# Side-chain replacements in a nanobody against NudI

Target, nucleoside triphosphatase NudI: MRAIIVRDGRLLLVNAYPGDRSDLWCAPGGGVEPGQSLPDNLRREVREECGLTIEVGPLALVNEFHDPESGFHQVDLFFRCAITAGRIDPAWTDPDNVVHSRHFFAPAELGSIRLKPDSLTRVAFGNGGVPHYDPLEVLVP

Starting nanobody (both chains are numbered sequentially): QVQLVESGGALVQPGGSLRLSCAASGFTVSKYLMRWYRQAPGKEREWVAGMNARGDSTSYEDSVKGRFTISRDDARNTVYLQMNSLKPEDTAVYYCNVLVGEEYWGQGTQVTVSS

Co-folded model of the target and the binder:
């Protein structure tokens, strides 16, 4: 599950893969731990990855990622979120050592980066309403 | 340590051209997002252009599209901004920027477009 965080017209993105193996960006978030609600899982992941406290709002996007060759298939849920406390601190360390880059991108800047899912920009800067659904997006490295 | 050194700023007439250089050290330019920003007197620093790590995707702020081109020389570890059809409103200090986990900035180079 993932957080769509827009502040001052800029979308928060993080590195999709640990290390310097890939230049792919994605929304902050992660897997669901048993025994916690989706919003509670998302608050924890965003705090760990970005040092931010958030309010979790409505579901905005359901996306299916898959890799046809390996058979990997993942459903990803994207929630509109607002920052209630904290700021991006360059010294912040993800305790899992997965996220090392965090940045707010203006819409015009997004054309010079690789990001997934492909619909993220349209959903993030759209007007809300009924959640979007994207089937069978190919996972990329 | 990460360092960026911009050069090539000058006084040019409207309609003229100029190429800025950003010499990088402490990292490999082809591994990271490279960007150009500018700051006019009394204004906030604004994004101008960007190039992804692969070097195959670029984007530009609307007012410079078609006039400015970001490019890169991997052998020299240097990023360029070719600026054509310069206008007085392009007058600013131009900064190179890299996102290596966090942002790093050069000291800037002055571009002045004036009759």
């Amino acid at each position: 599950m993932r957080a769509i965080i827009v502040r001052d017209g800029r979308l928060l993105l993080v590195n999709a893969y640990p290390g310097d193996r890939s230049d792919l960006w994605c929304a902050p978030g992660g897997g669901v731990e048993p025994g916690q609600s989706l919003p509670d899982n998302l608050r924890r992941e965003v705090r760990e990855e970005c040092g931010l406290t958030i309010e979790v709002g409505p579901l905005a996007l359901v996306n299916e990622f898959h890799d046809p060759e390996s058979g990997f298939h993942q459903v990803d849920l994207f929630f509109r979120c607002a920052i209630t406390a904290g700021r991006i601190d360059p010294a912040w360390t993800d305790p899992d050592n997965v996220v090392h880059s965090r940045h707010f991108f203006a819409p015009a800047e997004l054309g010079s980066i690789r990001l997934k899912p492909d619909s993220l920009t349209r959903v993030a800067f759209g007007n809300g309403g009924v959640p979007h659904y994207d089937p069978l997006e190919v996972l990329v490295p | 340590q990460v360092q960026l050194v911009e050069s090539g700023g000058a006084l040019v007439q409207p309609g003229g051209s100029l190429r800025l250089s950003c010499a990088a050290s402490g990292f490999t330019v082809s591994k990271y997002l490279m960007r150009w920003y500018r700051q006019a007197p009394g204004k906030e620093r604004e994004w101008v252009a960007g190039m992804n790590a692969r070097g195959d995707s670029t984007s530009y702020e609307d007012s410079v599209k078609g006039r400015f081109t970001i490019s890169r020389d991997d052998a020299r570890n240097t990023v360029y901004l070719q600026m054509n059809s310069l206008k007085p409103e392009d007058t600013a200090v131009y900064y190179c920027n890299v996102l290596v986990g966090e942002e790093y900035w050069g000291q800037g180079t002055q571009v002045t477009v004036s009759s």

All structures and binding effects described here are computed predictions, not laboratory measurements.

## CDR1 and CDR2 against NudI's 103–114 segment

Problem: Nanobody R35 lies against NudI H103, hydrogen-bonds to it and forms a salt bridge with NudI E109. Nanobody S57 only grazes NudI G111 and S112. With R35M+S57H, would the modelled complex be more or less stable?

Solution: About equally stable, so the starting design remains the current lead. M35 has no lasting contact, while H57 rests against NudI S112, I113 and R114. Nanobody Y37 gains a hydrogen bond to NudI E109, and nanobody N52 and R54 gain hydrogen bonds to NudI D23. Gains may offset losses, but neither replacement is tested alone.

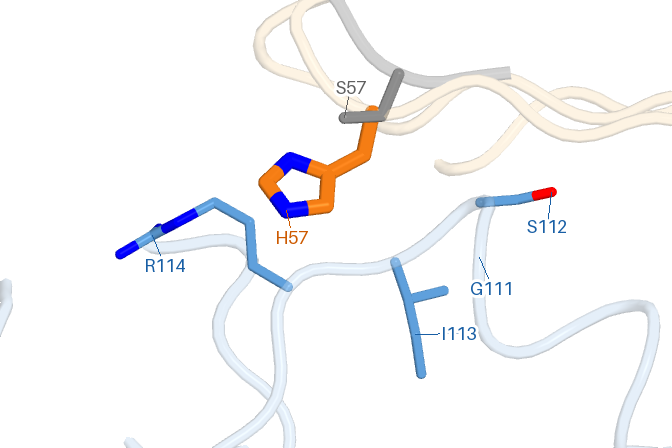
S57H beside NudI G111 to R114, with the old side chain gray, the new one orange and target residues blue. Only one of the repeated predictions is pictured each time, with dashes for its possible hydrogen bonds; some don't hold up in repeat predictions, and the text doesn't count them.

Problem: Suppose R35Y alone replaces the nanobody arginine that links NudI H103 and E109. Would that be a predicted upgrade?

Solution: No, a large downgrade, and no reliable binding pose emerges. Since methionine is tolerated here alongside S57H, lost charge may not be the whole explanation. The rigid ring probably fits badly where a flexible chain can settle.

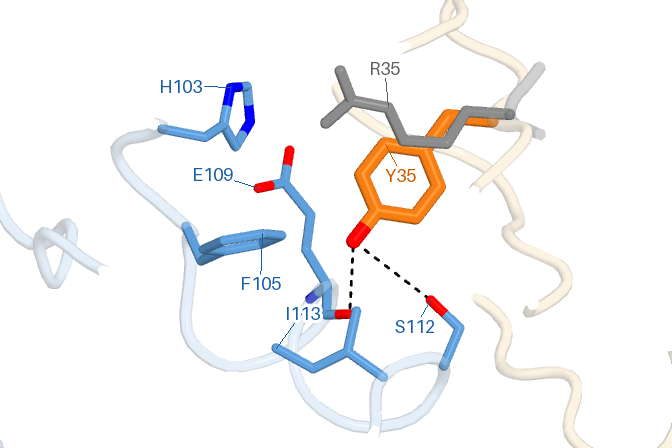
R35Y among NudI H103, F105, E109, S112 and I113.

Problem: Nanobody S59 sits against NudI G111 and S112, hydrogen-bonding to the target's S112 side chain and A108 and S112 backbone. Up, down or flat: predicted binding after S59Q?

Solution: Down sharply, leaving the nanobody's placement uncertain. Glutamine can also form hydrogen bonds, but is probably too long for a site so close to the target backbone.

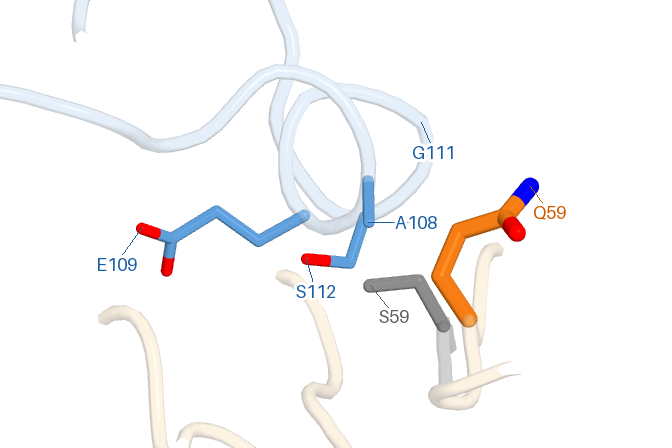
S59Q beside NudI A108, E109, G111 and S112.

Problem: Nanobody N52 shares a backbone-to-backbone hydrogen bond with NudI S112. Is binding expected to be better or worse after N52R?

Solution: Much worse, apparently, with no dependable arrangement of the complex. Arginine has the same backbone groups, so its bulk, or repulsion from nearby NudI R114, may prevent the close approach that bond needs.

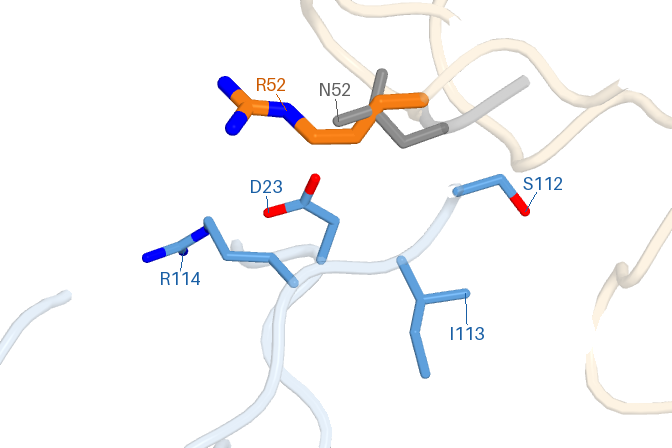
N52R with NudI D23, S112, I113 and R114.

Problem: If S59V replaces the nanobody serine that hydrogen-bonds to NudI A108 and S112, would the computed complex be more or less stable?

Solution: Far less stable, with no convincing pose. Valine branches close to the backbone and has no polar tip, which probably suits this polar edge poorly.

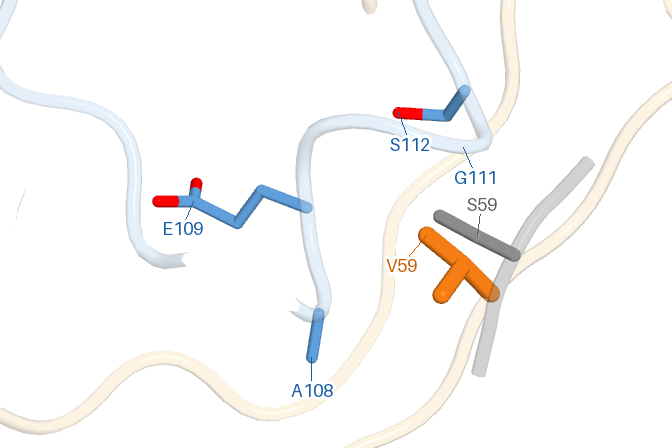
S59V near NudI A108, E109, G111 and S112.

Problem: Nanobody S57 makes only glancing contact with NudI G111 and S112. Would S57N be an upgrade for predicted binding?

Solution: Yes, an upgrade, and this variant becomes the current lead. N57 nestles against NudI S112 and I113 and hydrogen-bonds to the I113 backbone, although nanobody S59 loses a hydrogen bond to NudI S112. The amide seems to reach backbone that serine cannot.

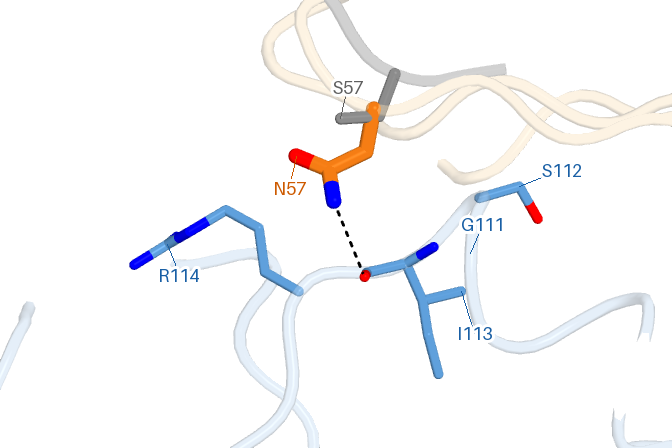
S57N alongside NudI G111 to R114.

Problem: In the current lead, nanobody S59 touches NudI G111 and S112 and hydrogen-bonds to the target's A108 backbone. Up, down or flat: modelled binding after S59D?

Solution: Up, and S59D joins S57N in the current lead. D59 keeps the packing but not the hydrogen bond. Nanobody Y37 gains a hydrogen bond to NudI E109, while nanobody R35 and N57 stop packing against NudI H103 and I113, respectively. These mixed changes do not clearly explain the gain, though aspartate may fit because it is shorter than glutamine and more polar than valine.

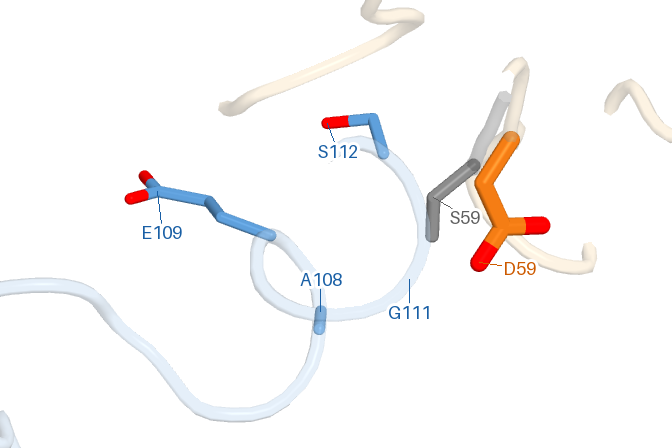
S59D facing NudI A108, E109, G111 and S112.

## Around NudI's aromatic patch and neighboring loops

Problem: Nanobody A53 leans on NudI D23 and makes a backbone hydrogen bond to it. Would predicted binding be better or worse after A53G?

Solution: Neither, it should be similar, and the current lead keeps alanine. G53 retains the hydrogen bond, while nanobody K31, N57 and L99 gain packing against NudI D20, I113 and F105, respectively. The methyl group appears dispensable.

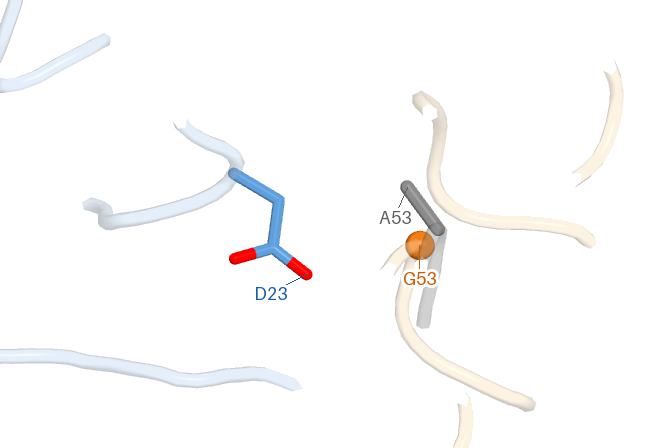
A53G next to NudI D23.

Problem: Nanobody L33 contacts NudI F105 and I113, and nanobody L99 contacts NudI W25 and H103. With L33F+L99M, would the modelled complex be more or less stable?

Solution: Much less stable, and the nanobody cannot be placed reliably. Both replacements are hydrophobic, which suggests a problem of shape. Phenylalanine may crowd the patch, or methionine may fill it poorly; their effects cannot be separated.

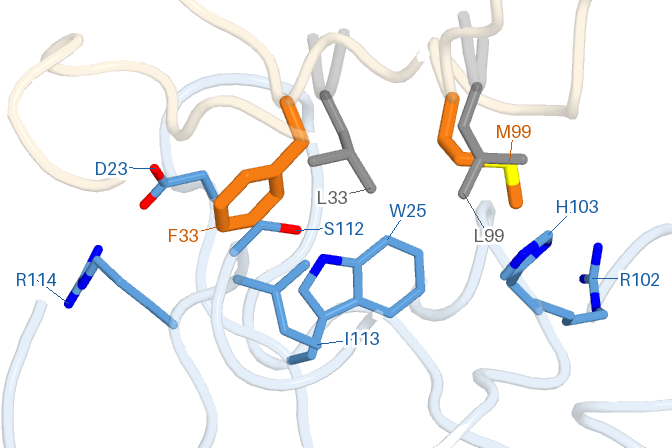
L33F+L99M with NudI residues including W25, H103 and I113.

Problem: Nanobody E102 rests on NudI P90. Suppose E102D goes in: would that be a predicted upgrade?

Solution: No, more of a wash, and it is not carried forward. D102 still reaches NudI P90. Nanobody L99 picks up NudI F105, while nanobody E103 loses its packing against NudI H103. Either acid seems long enough here.

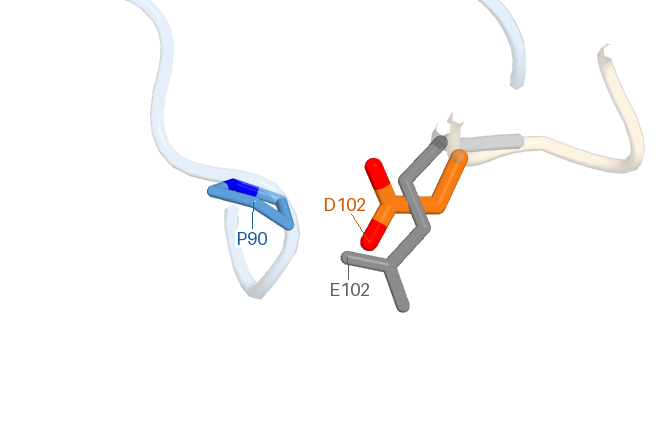
E102D beside NudI P90.

Problem: Nanobody G50 just brushes NudI S112. Up, down or flat: computed binding after G50D?

Solution: Far down, with no trustworthy pose. Little contact need not mean spare room: aspartate probably crowds the interface and may bring its negative charge near NudI E109.

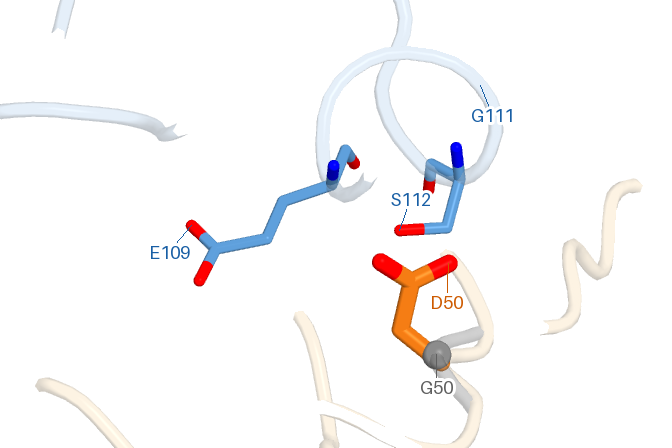
G50D laid onto the current lead's pose, with NudI E109, G111 and S112.

Problem: Nanobody K31 forms a salt bridge with NudI D20. Is the nanobody expected to bind better or worse after K31D?

Solution: Far worse, apparently. D31 makes no persistent contact with the target. Reversing the charge removes the salt bridge and probably turns attraction to NudI D20 into repulsion.

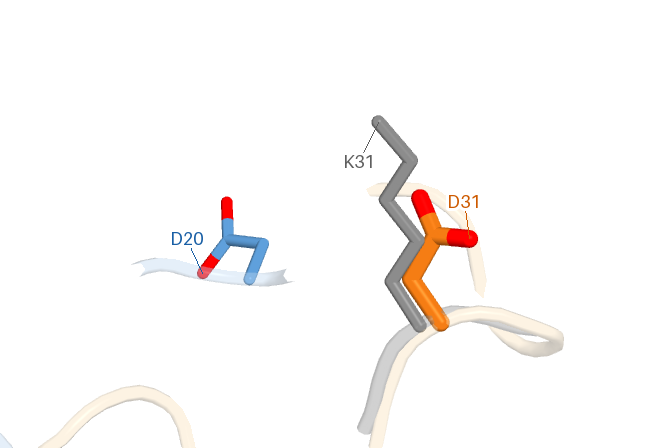
K31D with NudI D20.

Problem: Nanobody L99 lies against the rings of NudI W25 and H103. Would L99A make the predicted complex more or less stable?

Solution: Far less stable, with no well-defined pose. Alanine is probably too short to cover those rings, leaving a gap where leucine supplies hydrophobic packing.

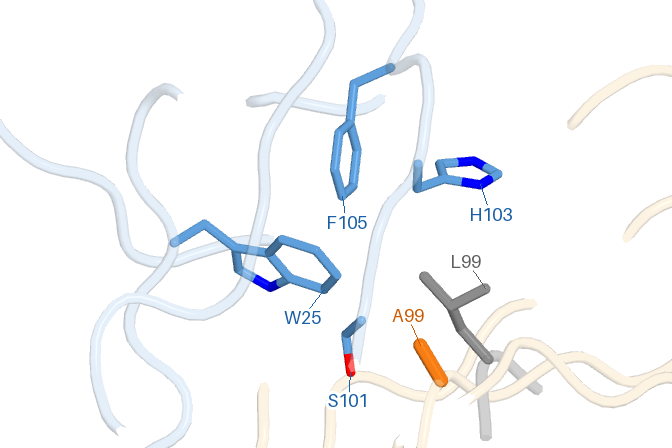
L99A among NudI W25, S101, H103 and F105.

Problem: Nanobody E103 touches NudI H103. Would swapping in E103K be an upgrade for modelled binding?

Solution: No, a major downgrade, and the binding geometry becomes uncertain. The lost contact hardly explains this, since the E102D variant also loses it and fares about as well as the current lead. Charge reversal is a likelier cause, perhaps acting on the nanobody's own loop.

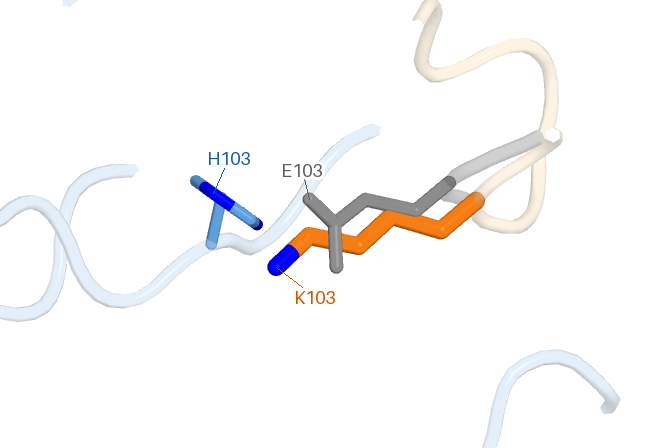
E103K superimposed on the current lead's pose, beside NudI H103.

## CDR2 and CDR3 near NudI S112 and H100

Problem: Nanobody N57 contacts NudI S112 and hydrogen-bonds to the target's I113 backbone, while nanobody G101 skims NudI H100, S101 and R102. Up, down or flat: predicted binding after N57I+G101Y?

Solution: Up, and both replacements enter the current lead alongside D59. I57 gives up the hydrogen bond and lies against NudI S112 and R114, while Y101 settles on NudI H100. Added packing may outweigh the lost bond, but neither replacement can be credited alone.

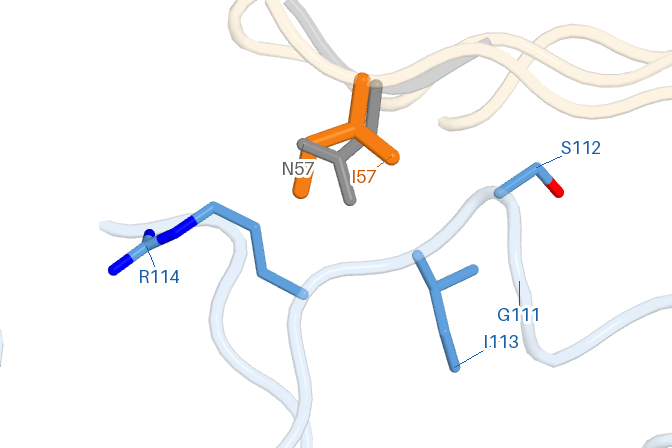
N57I beside NudI G111 to R114.

Problem: Nanobody G50 has only marginal contact with NudI S112. Would computed binding be better or worse after G50P?

Solution: Much worse, apparently, with no credible pose. Proline adds bulk and removes a backbone hydrogen-bond donor, which may distort the strand. Together with G50D, this suggests a need for glycine's small size or flexibility.

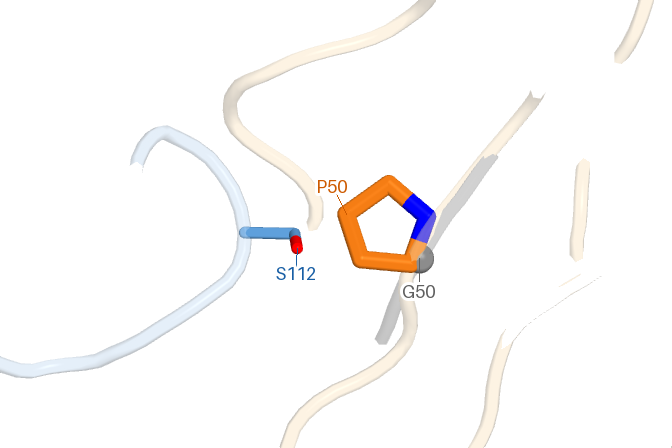
G50P overlaid on the current lead's pose, near NudI S112.

Problem: Nanobody T58 scarcely reaches NudI G111. With T58G, would the modelled complex be more or less stable?

Solution: Far less stable. G58 has no sustained target contact, but losing so faint a touch does not explain the drop. Threonine may instead brace the strand carrying nanobody I57 and D59.

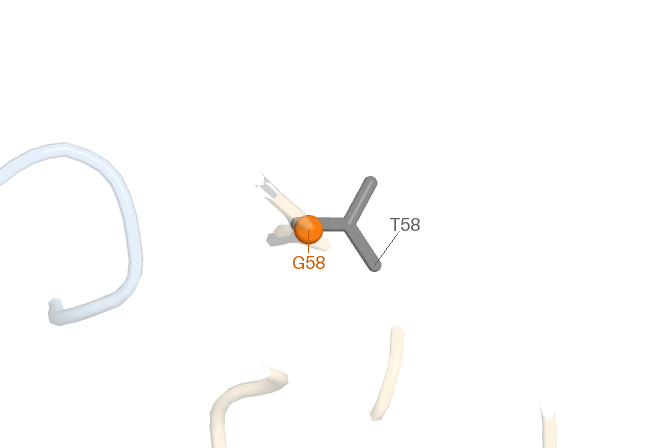
T58G, with no NudI residue close enough to be drawn.

## What NudI wants from a binder

The best design carries S57I+S59D+G101Y and is predicted to bind far better than the starting nanobody.

Final sequence: QVQLVESGGALVQPGGSLRLSCAASGFTVSKYLMRWYRQAPGKEREWVAGMNARGDITDYEDSVKGRFTISRDDARNTVYLQMNSLKPEDTAVYYCNVLVYEEYWGQGTQVTVSS

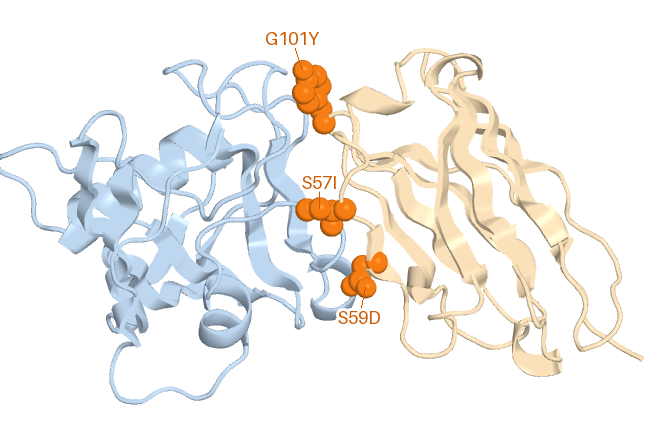
The final complex, with NudI pale blue, the nanobody pale orange and side chains that differ from the start as orange spheres.

The predictions favor a closely fitted hydrophobic center, with nanobody L33 against NudI F105 and I113, and nanobody L99 against NudI W25 and H103. Around it, they favor positive side chains facing target acids: nanobody K31, R35 and R54 pair with NudI D20, E109 and D23, respectively, although R35M is tolerated together with S57H. The nanobody framework also meets NudI E109, through a hydrogen bond from Y37 and packing by W47.

Along NudI's 111–114 loop, the predictions favor a short polar residue at nanobody position 59, with aspartate the best tried, and more reach than serine at 57. Asparagine helps there, and isoleucine combined with tyrosine at 101 does better still. Nanobody positions 53 and 102 tolerate modest shortening.

The predictions disfavor reversing the nanobody's charge at 31 or 103, shrinking L99 to alanine, combining L33F+L99M, and introducing tyrosine at 35, arginine at 52, or glutamine or valine at 59. They also favor keeping nanobody G50 and T58, however little these residues touch the target.